User: What surface does this antibody Fv cover on its target, a bacterial galectin?

Target: MTTDINEPIKVKLIVGKGSIKIISLFWNNRVIPVESITYRWTTKKGIYPLFHFAVLSNGSVIEIHFNPVYLQWELDRIHMDG

Starting antibody: VH: EVQLVESGGGLVQPGGSLRLSCAASGFNVRYTLIHWVRQAPGKGLEWVARILRAFDLKRYADSVKGRFTISADTSKNTAYLQMNSLRAEDTAVYYCARTASGGYSPPNALDYWGQGTLVTVSS VL: DIQMTQSPSSLSASVGDRVTITCRASQDIERHSDNSLAWYQQKPGKAPKLLIYWGSRLASGVPSRFSGSGSGTDFTLTISSLQPEDFATYYCQQYRRVPYTFGQGTKVEIK

Co-folded model of the target and the binder:
């Protein structure tokens, strides 16, 4: 089951030396721990890139993206067993 | 066959309360975004609230925040809108509707609607 | 919030006419490469019916005389040859961001 959410979120992460570790999301007034990044890709919106991540959390895959121009994270969709 | 059936509308005095029901069939309420959309007499459509029961994710329009509560009971495959502190401007036909689901990039448009239930808030 | 503005508010047309309704979003409603815009038809006393999603995709069972176009902030619904059953009010709606918002509606009257 895939459901589009399209909501702004906050992301706790560590970045260094060509790597990124996503620790948790803050969404719906809750901290959602991230187990791992399962996939990542880049798209374009006009002339600037958007950085996408699929993350595993508690049996669900959550797709998020980062807009580096506005320094904004968004939760795009959730993939659930159902 | 996908179906949504609203019930619970009626006449209520200002400050009163009412609970609307949206009985769903042909899909699982737990994994589908369910919305309430209202239409005041002679007016346009206004989105009111949505729920994704699987994550207990609830969102409200500013006009109803703090007064209305959306919920869902997966065992009855039914969504609800609890309306408290009702005002004359809440008078409307209330529709429940669902967002399309499935596939990798489902449209987030409202593909099935109920018939609507009328709520009249009047002294 | 994203405001949706429709034009015109109403129109009268004859059977067979080409009808165009416009809708403008106050912000870009593109998600990735897709426009988060729907068009609905509502007949008196009935619930709205989905006509178009993603700005231009025809919903199942909708006659091919209906089409949607546009991108970003400016969108158009076209009825290529108006039929008597097309008497209705038409709404655009964005689903890019909560709160979801509708245009004010366009009433189409058949002469």
């Amino acid at each position: 089951m895939t459901t589009d959410i399209n909501e702004p979120i906050k992301v706790k992460l560590i970045v260094g030396k060509g790597s990124i570790k996503i620790i948790s999301l803050f969404w719906n007034n809750r901290v959602i721990p991230v187990e791992s990044i399962t996939y990542r890709w880049t798209t374009k919106k006009g002339i600037y890139p958007l950085f996408h991540f699929a993350v595993l959390s508690n049996g669900s895959v959550i797709e998020i993206h980062f807009n580096p121009v506005y320094l904004q994270w968004e939760l795009d969709r959730i993939h659930m067993d159902g | 066959e996908v179906q949504l059936v609203e019930s619970g509308g009626g006449l209520v005095q200002p400050g009163g309360s009412l609970r609307l029901s949206c009985a769903a069939s042909g899909f699982n309420v737990r994994y589908t975004l369910i919305h309430w959309v209202r239409q005041a007499p002679g007016k346009g459509l206004e989105w009111v609230a949505r729920i994704l029961r699987a994550f207990d994710l609830k969102r409200y329009a500013d006009s109803v925040k703090g007064r209305f509560t959306i919920s869902a009971d997966t065992s009855k495959n039914t969504a609800y809108l609890q309306m408290n502190s009702l005002r004359a401007e809440d008078t409307a036909v209330y529709y429940c509707a669902r967002t399309a689901s499935g596939g990798y990039s489902p449209p987030n448009a409202l593909d099935y609607w109920g018939q609507g239930t009328l709520v009249t808030v009047s002294s | 919030d994203i405001q949706m503005t429709q034009s015109p508010s109403s129109l009268s047309a004859s059977v067979g006419d080409r009808v165009t309704i416009t809708c403008r979003a106050s912000q870009d409603i593109e998600r990735h490469s897709d426009n988060s815009l729907a068009w609905y038809q509502q007949k008196p006393g009935k619930a709205p019916k989905l006509l178009i999603y993603w700005g231009s995709r025809l919903a199942s069972g909708v006659p091919s005389r209906f089409s949607g176009s546009g991108s970003g902030t400016d969108f158009t619904l076209t009825i290529s040859s108006l039929q008597p059953e097309d008497f209705a009010t038409y709404y655009c709606q964005q689903y890019r961001r909560v709160p979801y918002t509708f245009g004010q509606g366009t009433k189409v009257e058949i002469k």

Advisor: It covers a patch made mostly of strands: the target's N-terminal stretch from Met1 to Glu7, a hydrophobic group of Trp27, Ile78 and Met80, and a polar area including Lys45, His52 and Glu74. All structures and outcomes here are computed predictions, with no experiment to confirm them. Antibody residues are marked heavy or light, and numbering runs sequentially along each chain.

User: Heavy Pro106 in CDR-H3 rests on target Thr2, and light Arg97 in CDR-L3 forms a salt bridge with target Glu74. Would heavy Pro106 to Gly with light Arg97 to Tyr likely compromise the antibody's hold?

Advisor: Yes, severely by prediction, so the starting antibody remains the parent sequence. The mutant has no reliable pose. A lost charge pair or a floppier loop could be responsible, but the two cannot be separated here.

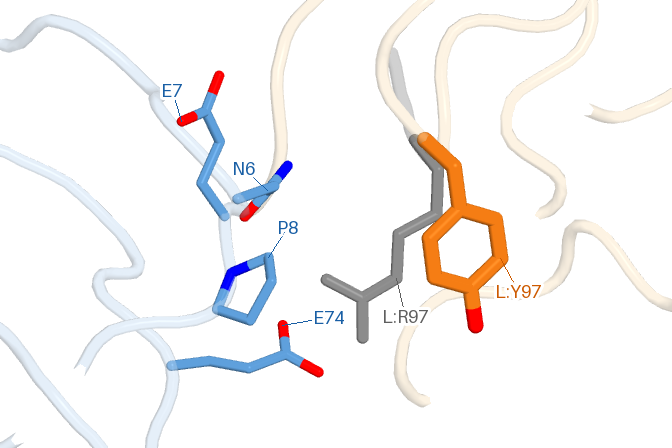
Light Arg97 to Tyr near target Asn6 and Glu74, with the old side chain gray, the new one orange and target residues blue. Only one of the repeated predictions is pictured each time, with dashes for its possible hydrogen bonds; the discussion ignores those that don't recur across predictions.

User: Heavy Gly103 in CDR-H3 makes a backbone hydrogen bond to target Thr2. Is Gly103 to Tyr bad news for binding?

Advisor: Neither good nor bad, as modelled, and it is not kept. The bond survives, presumably because it needs no particular side chain. New hydrogen bonds from heavy Gly102 to target Thr2 and light Arg31 to target Asp76 bring no clear gain.

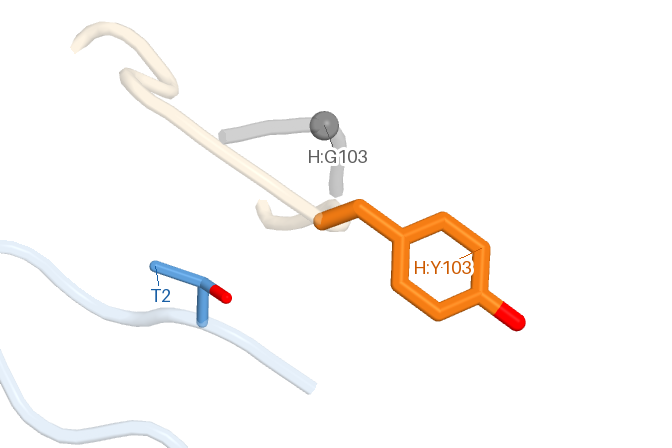
Heavy Gly103 to Tyr beside target Thr2.

User: Heavy Asn108 in CDR-H3 lies against target Asp4. Does the Asn108 to Phe mutant bind less well than the parent sequence?

Advisor: Yes, predicted binding is far worse, and the antibody cannot be placed with confidence. A bulky, nonpolar ring probably fits poorly beside that aspartate.

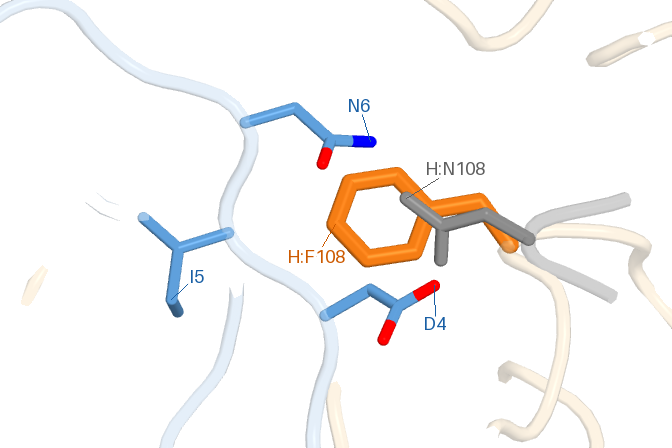
Heavy Asn108 to Phe near target Asp4, Ile5 and Asn6.

User: Heavy Phe55 in CDR-H2 nestles against target Trp27, Ile78 and Met80, its backbone bonded to target Arg30. Would Phe55 to Met, with heavy Asn108 to Thr beside target Asp4, likely weaken the hold?

Advisor: Unlikely; the predicted hold stays about the same, and neither is adopted. Methionine keeps those contacts, suggesting that another hydrophobic side chain can serve. Threonine touches and hydrogen bonds to target Asp4, while heavy Arg50 loses its bond to the backbone of target Ile5.

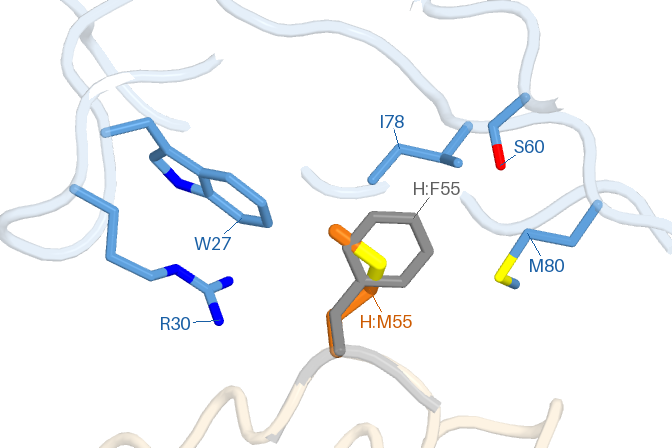
Heavy Phe55 to Met among target Trp27, Arg30, Ile78 and Met80.

User: Light Arg31 in CDR-L1 pairs with target Asp4 and hydrogen bonds to target Asn6, but sits near the like charge of target Arg77. Is Arg31 to Glu bad news?

Advisor: Yes, very bad news for predicted binding, with no dependable pose. Glutamate probably turns the attraction to target Asp4 into repulsion, outweighing any relief near target Arg77.

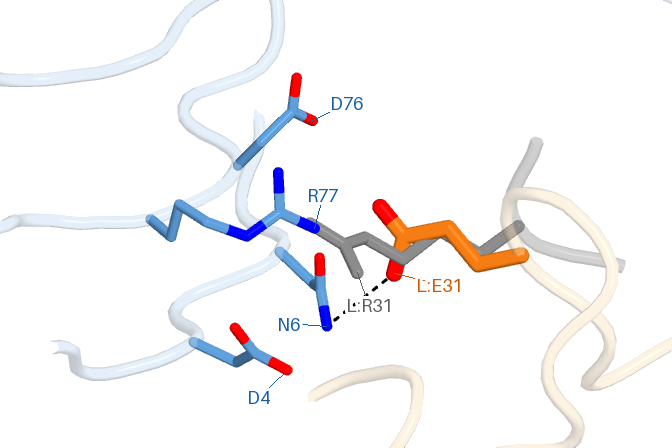
Light Arg31 to Glu near target Asp4, Asn6, Asp76 and Arg77.

User: Heavy Tyr31 in CDR-H1 touches target Met1, Met80 and Gly82, its backbone bonded to target Thr3, while heavy Ser105 in CDR-H3 grazes target Arg77. Does a mutant with heavy Tyr31 to Arg and Ser105 to Phe bind less well?

Advisor: Yes, it is expected to bind less well. Its pose is too uncertain to show whether the new charge near the methionines or the added bulk in CDR-H3 is responsible.

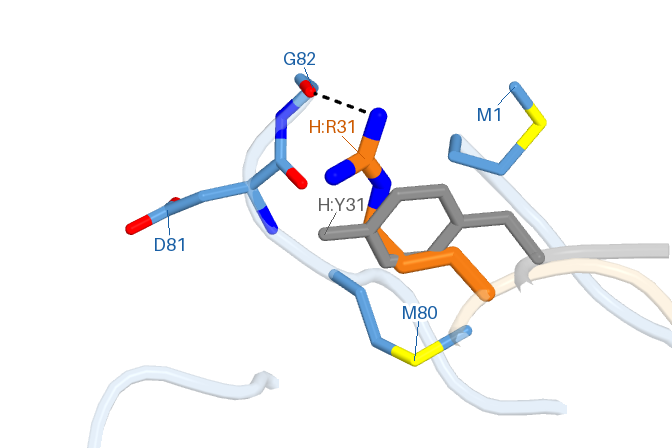
Heavy Tyr31 to Arg near target Met1, Met80 and Gly82.

User: Light His32 in CDR-L1 contacts target His52. Would light His32 to Thr, with heavy Tyr31 to Ser beside those methionines, likely compromise the hold?

Advisor: Unlikely; the computed hold is much the same, and the parent sequence stands. Threonine still meets target His52, and serine keeps the tyrosine's contacts except target Gly82, so the ring seems dispensable. Heavy Arg50 loses its bond to target Ile5.

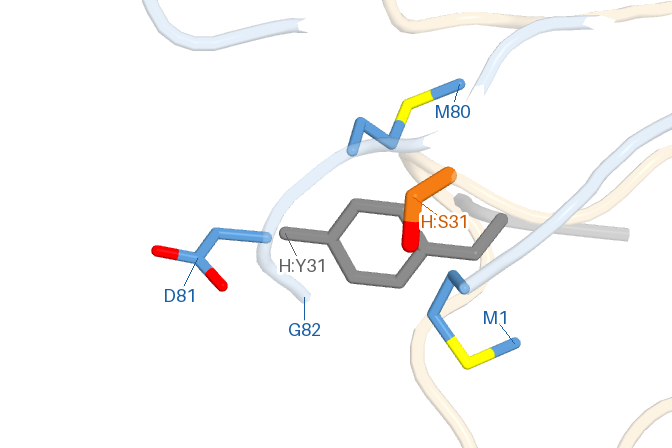
Heavy Tyr31 to Ser near target Met1, Met80 and Gly82.

User: Heavy Leu57 in CDR-H2 sits against target Ile5, Trp27 and Asn28. Is Leu57 to Tyr bad news for binding?

Advisor: No, it is predicted to be good news, and this mutant becomes the parent sequence. Tyrosine leaves target Ile5, keeps Trp27 and Asn28, and both touches and hydrogen bonds to Glu7. A ring with a polar tip plausibly suits this border between aromatic and acidic surface. Further hydrogen bonds link the heavy Phe55 backbone to target Asn28, and light Arg31 and His32 to target Asp76.

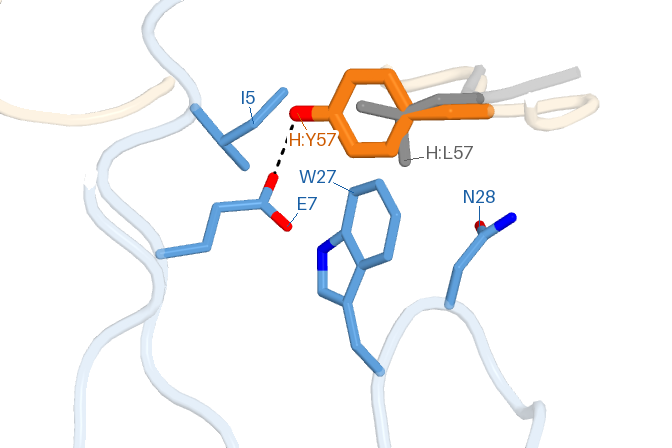
Heavy Leu57 to Tyr among target Ile5, Glu7, Trp27 and Asn28.

User: Heavy Asn108 now hydrogen bonds to target Asp4, and heavy Tyr31 still covers target Met1, Met80 and Gly82. Does the mutant with heavy Tyr31 to Ser and Asn108 to Gly bind less well?

Advisor: No, about as well by prediction, though it is not carried forward. Serine retains only target Met80, and glycine makes no lasting contact. Neither original side chain appears essential.

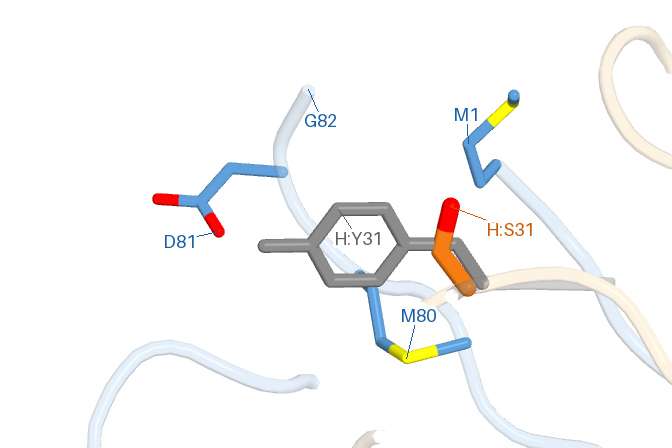
Heavy Tyr31 to Ser beside target Met1, Met80, Asp81 and Gly82.

User: Heavy Ser101 in CDR-H3 brushes target Met1, Thr2 and Thr3, and light Arg97 engages target Glu74 and the Asn6 backbone. Would heavy Ser101 to His with light Arg97 to Ser likely loosen the hold?

Advisor: Yes, the modelled hold weakens. Histidine rests on target Met1, but the new serine loses both arginine contacts. Among other shifts, light Arg31 moves its salt bridge from target Asp4 to Asp76, and heavy Phe55 loses its bond to target Asn28. Removing the arginine is a plausible cause, though it is not isolated.

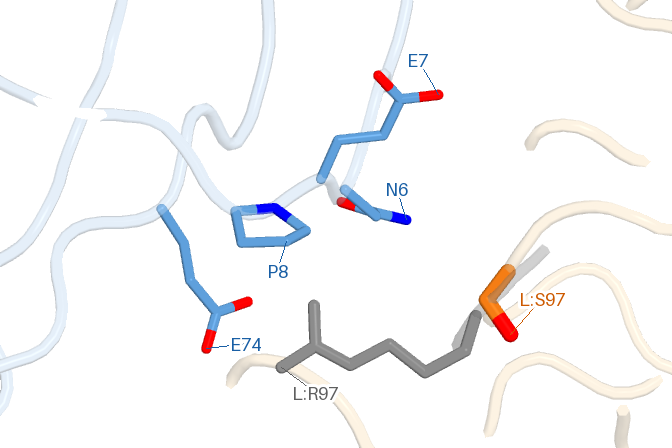
Light Arg97 to Ser near target Asn6 and Glu74.

User: Is it bad news to combine heavy Phe55 to Glu, at target Trp27, Ile78 and Met80, with light Arg97 to Tyr, at target Asn6 and Glu74?

Advisor: Yes, expected binding falls sharply, and no trustworthy pose emerges. Putting a carboxylate against hydrophobic residues and removing a salt bridge could each be costly.

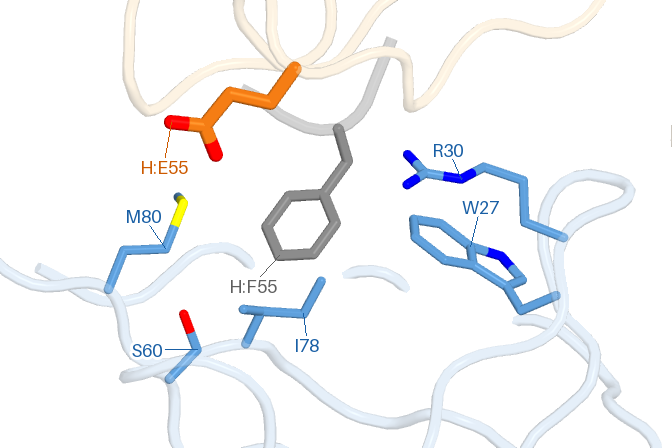
Heavy Phe55 to Glu among target Trp27, Arg30, Ile78 and Met80.

User: In CDR-H2, heavy Leu52 touches target Met80, while heavy Arg59 pairs with target Glu7 and hydrogen bonds to target Asn28. Does the mutant with Leu52 to Val and Arg59 to Tyr bind less well?

Advisor: Yes, far less well in the prediction, which leaves its placement unsettled. Tyrosine cannot replace the positive charge, and valine may be too short to reach the methionine; either could matter.

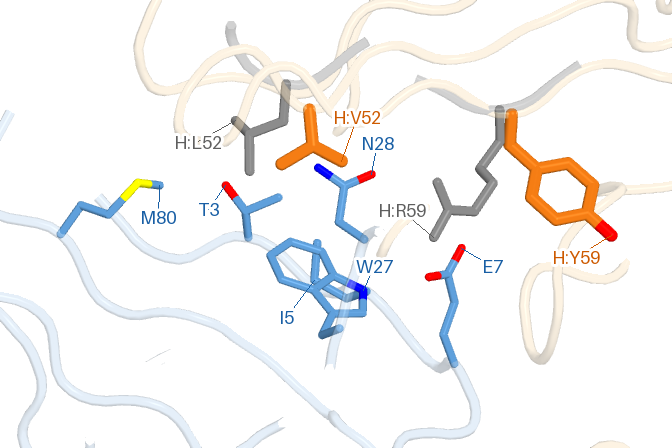
Heavy Arg59 to Tyr and Leu52 to Val, laid onto the parent sequence's pose, near target Glu7, Asn28 and Met80.

User: Heavy Tyr57 contacts target Glu7, Trp27 and Asn28, and light Arg96 in CDR-L3 forms a salt bridge with target Glu74. Would heavy Tyr57 to Arg with light Arg96 to Pro likely compromise the hold?

Advisor: Yes, the predicted loss is large, with no credible pose to inspect. Proline removes a charge and may distort the loop, while arginine gives up the ring's packing. Their shares are unknown.

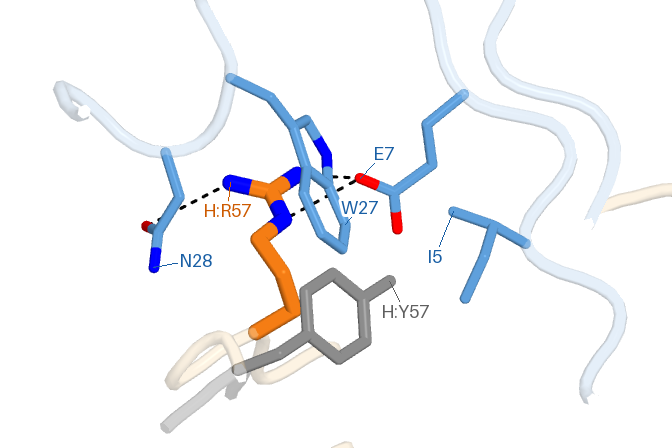
Heavy Tyr57 to Arg near target Glu7, Trp27 and Asn28.

User: Heavy Pro106 rests on target Thr2. Light His32 now touches target His52, His65 and Asp76, hydrogen bonding to the last. Is heavy Pro106 to Ala with light His32 to Tyr bad news?

Advisor: No, it is good news for computed binding, and both join the parent sequence. Alanine has no stable contact, tyrosine preserves the histidine's contacts, and light Glu30 gains a backbone hydrogen bond to target Lys45. The larger ring may fill its site better, but either mutation could supply the gain.

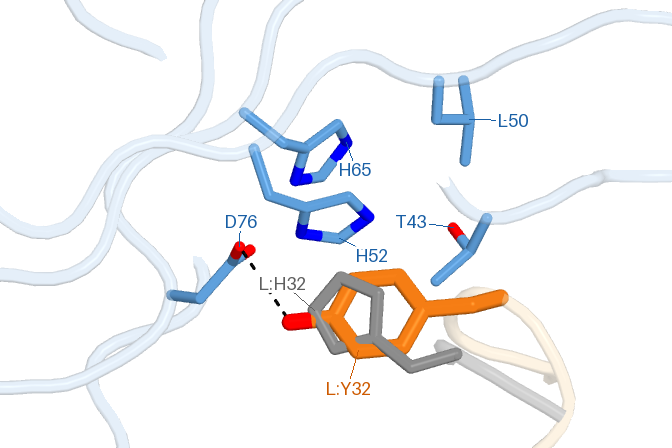
Light His32 to Tyr among target Leu50, His52, His65 and Asp76.

User: Neither heavy Leu110 in CDR-H3 nor light Tyr100 in CDR-L3 consistently touches the target. Does the mutant with heavy Leu110 to Ile and light Tyr100 to Trp bind less well?

Advisor: No, it is predicted to bind better, and both are carried forward. Neither new residue engages the target, so contacts do not explain the gain. Altered packing beneath the loops is one possibility.

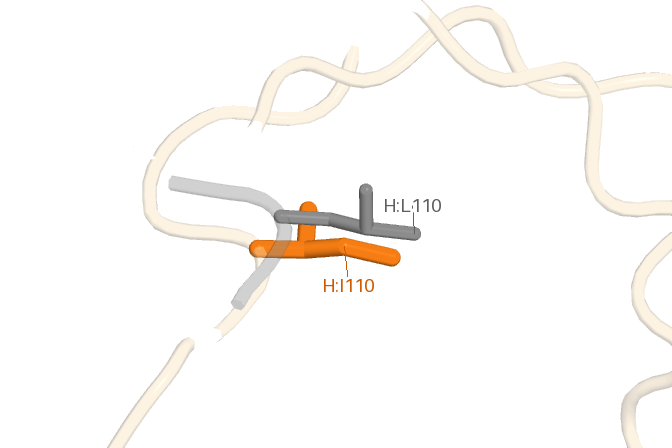
Heavy Leu110 to Ile, with no target residue close enough to draw.

User: Heavy Lys58 in CDR-H2 also lacks a regular target contact. Would Lys58 to Thr likely weaken the hold?

Advisor: Unlikely; the modelled hold hardly changes, and lysine stays. Threonine finds no partner either, probably because this position points away from the target.

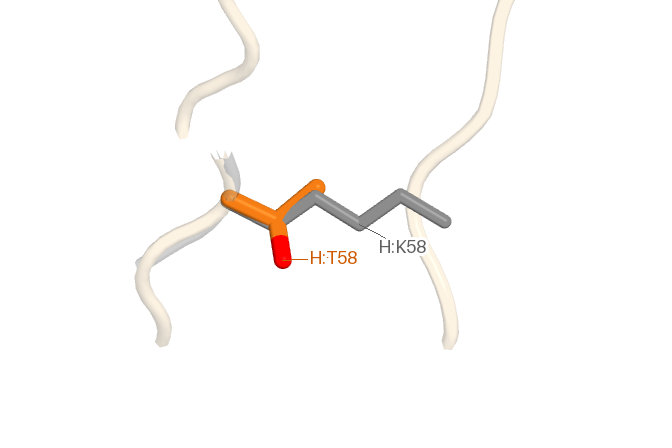
Heavy Lys58 to Thr, with no target residue near enough to show.

User: Heavy Thr32 in CDR-H1 skims target Met1, and light Gly55 in CDR-L2 has no persistent contact. Is heavy Thr32 to Arg with light Gly55 to Ala bad news?

Advisor: Neither good nor bad for predicted binding, so neither is kept. Arginine settles against target Met1, alanine stays unengaged, and heavy Ser101 gains a bond to the target Thr2 backbone. These additions apparently count for little.

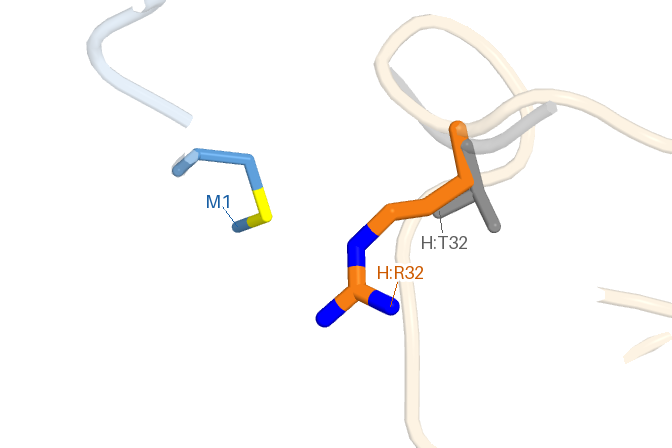
Heavy Thr32 to Arg beside target Met1.

User: Heavy Ser101 only brushes target Met1 and Thr2. Does the Ser101 to Asp mutant bind less well than the parent sequence?

Advisor: No, about as well by computation, and serine remains. Aspartate lies against target Met1 and hydrogen bonds to the Thr2 backbone, but the cost of stripping water from its charge may cancel the benefit.

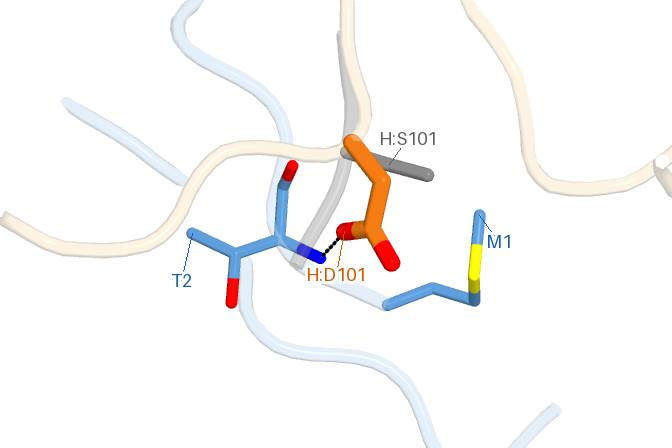
Heavy Ser101 to Asp beside target Met1 and Thr2.

User: Which design comes out best overall?

Advisor: The one carrying heavy Leu57 to Tyr, Pro106 to Ala and Leu110 to Ile, with light His32 to Tyr and Tyr100 to Trp. Its predicted binding is far better than the starting antibody's, and its interface is modelled with confidence.

Final antibody: VH: EVQLVESGGGLVQPGGSLRLSCAASGFNVRYTLIHWVRQAPGKGLEWVARILRAFDYKRYADSVKGRFTISADTSKNTAYLQMNSLRAEDTAVYYCARTASGGYSAPNAIDYWGQGTLVTVSS VL: DIQMTQSPSSLSASVGDRVTITCRASQDIERYSDNSLAWYQQKPGKAPKLLIYWGSRLASGVPSRFSGSGSGTDFTLTISSLQPEDFATYYCQQYRRVPWTFGQGTKVEIK

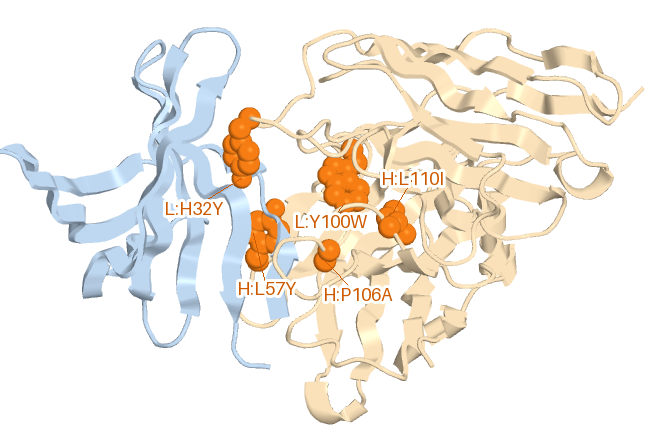
The whole final complex, with the target pale blue, the antibody pale orange and side chains that differ from the start as orange spheres.

User: What does this target want from a binder?

Advisor: The predictions favor arginines facing its acidic residues: light Arg31 at target Asp4, heavy Arg50 and Arg59 at target Glu7, and light Arg96 and Arg97 at target Glu74. Only light Arg31 is changed alone; heavy Arg50 is supported by contacts only, and the others by double mutants.

They also favor a hydrophobic side chain, Phe or Met, at heavy 55 against target Trp27, Ile78 and Met80, and tyrosine at heavy 57 spanning target Trp27 and Glu7. Light Tyr32, which finally covers target Leu50, His52, His65 and Asp76, is favored together with heavy Ala106. So is the pair of heavy Ile110 and light Trp100, despite lacking direct contacts.

Small residues are tolerated at heavy 31 and 108, and extra contacts with target Met1 and Thr2 add little. The predictions argue against an acid at light 31 or a bulky ring at heavy 108 and, less directly, against a charge at heavy 55 or giving up the arginine salt bridges.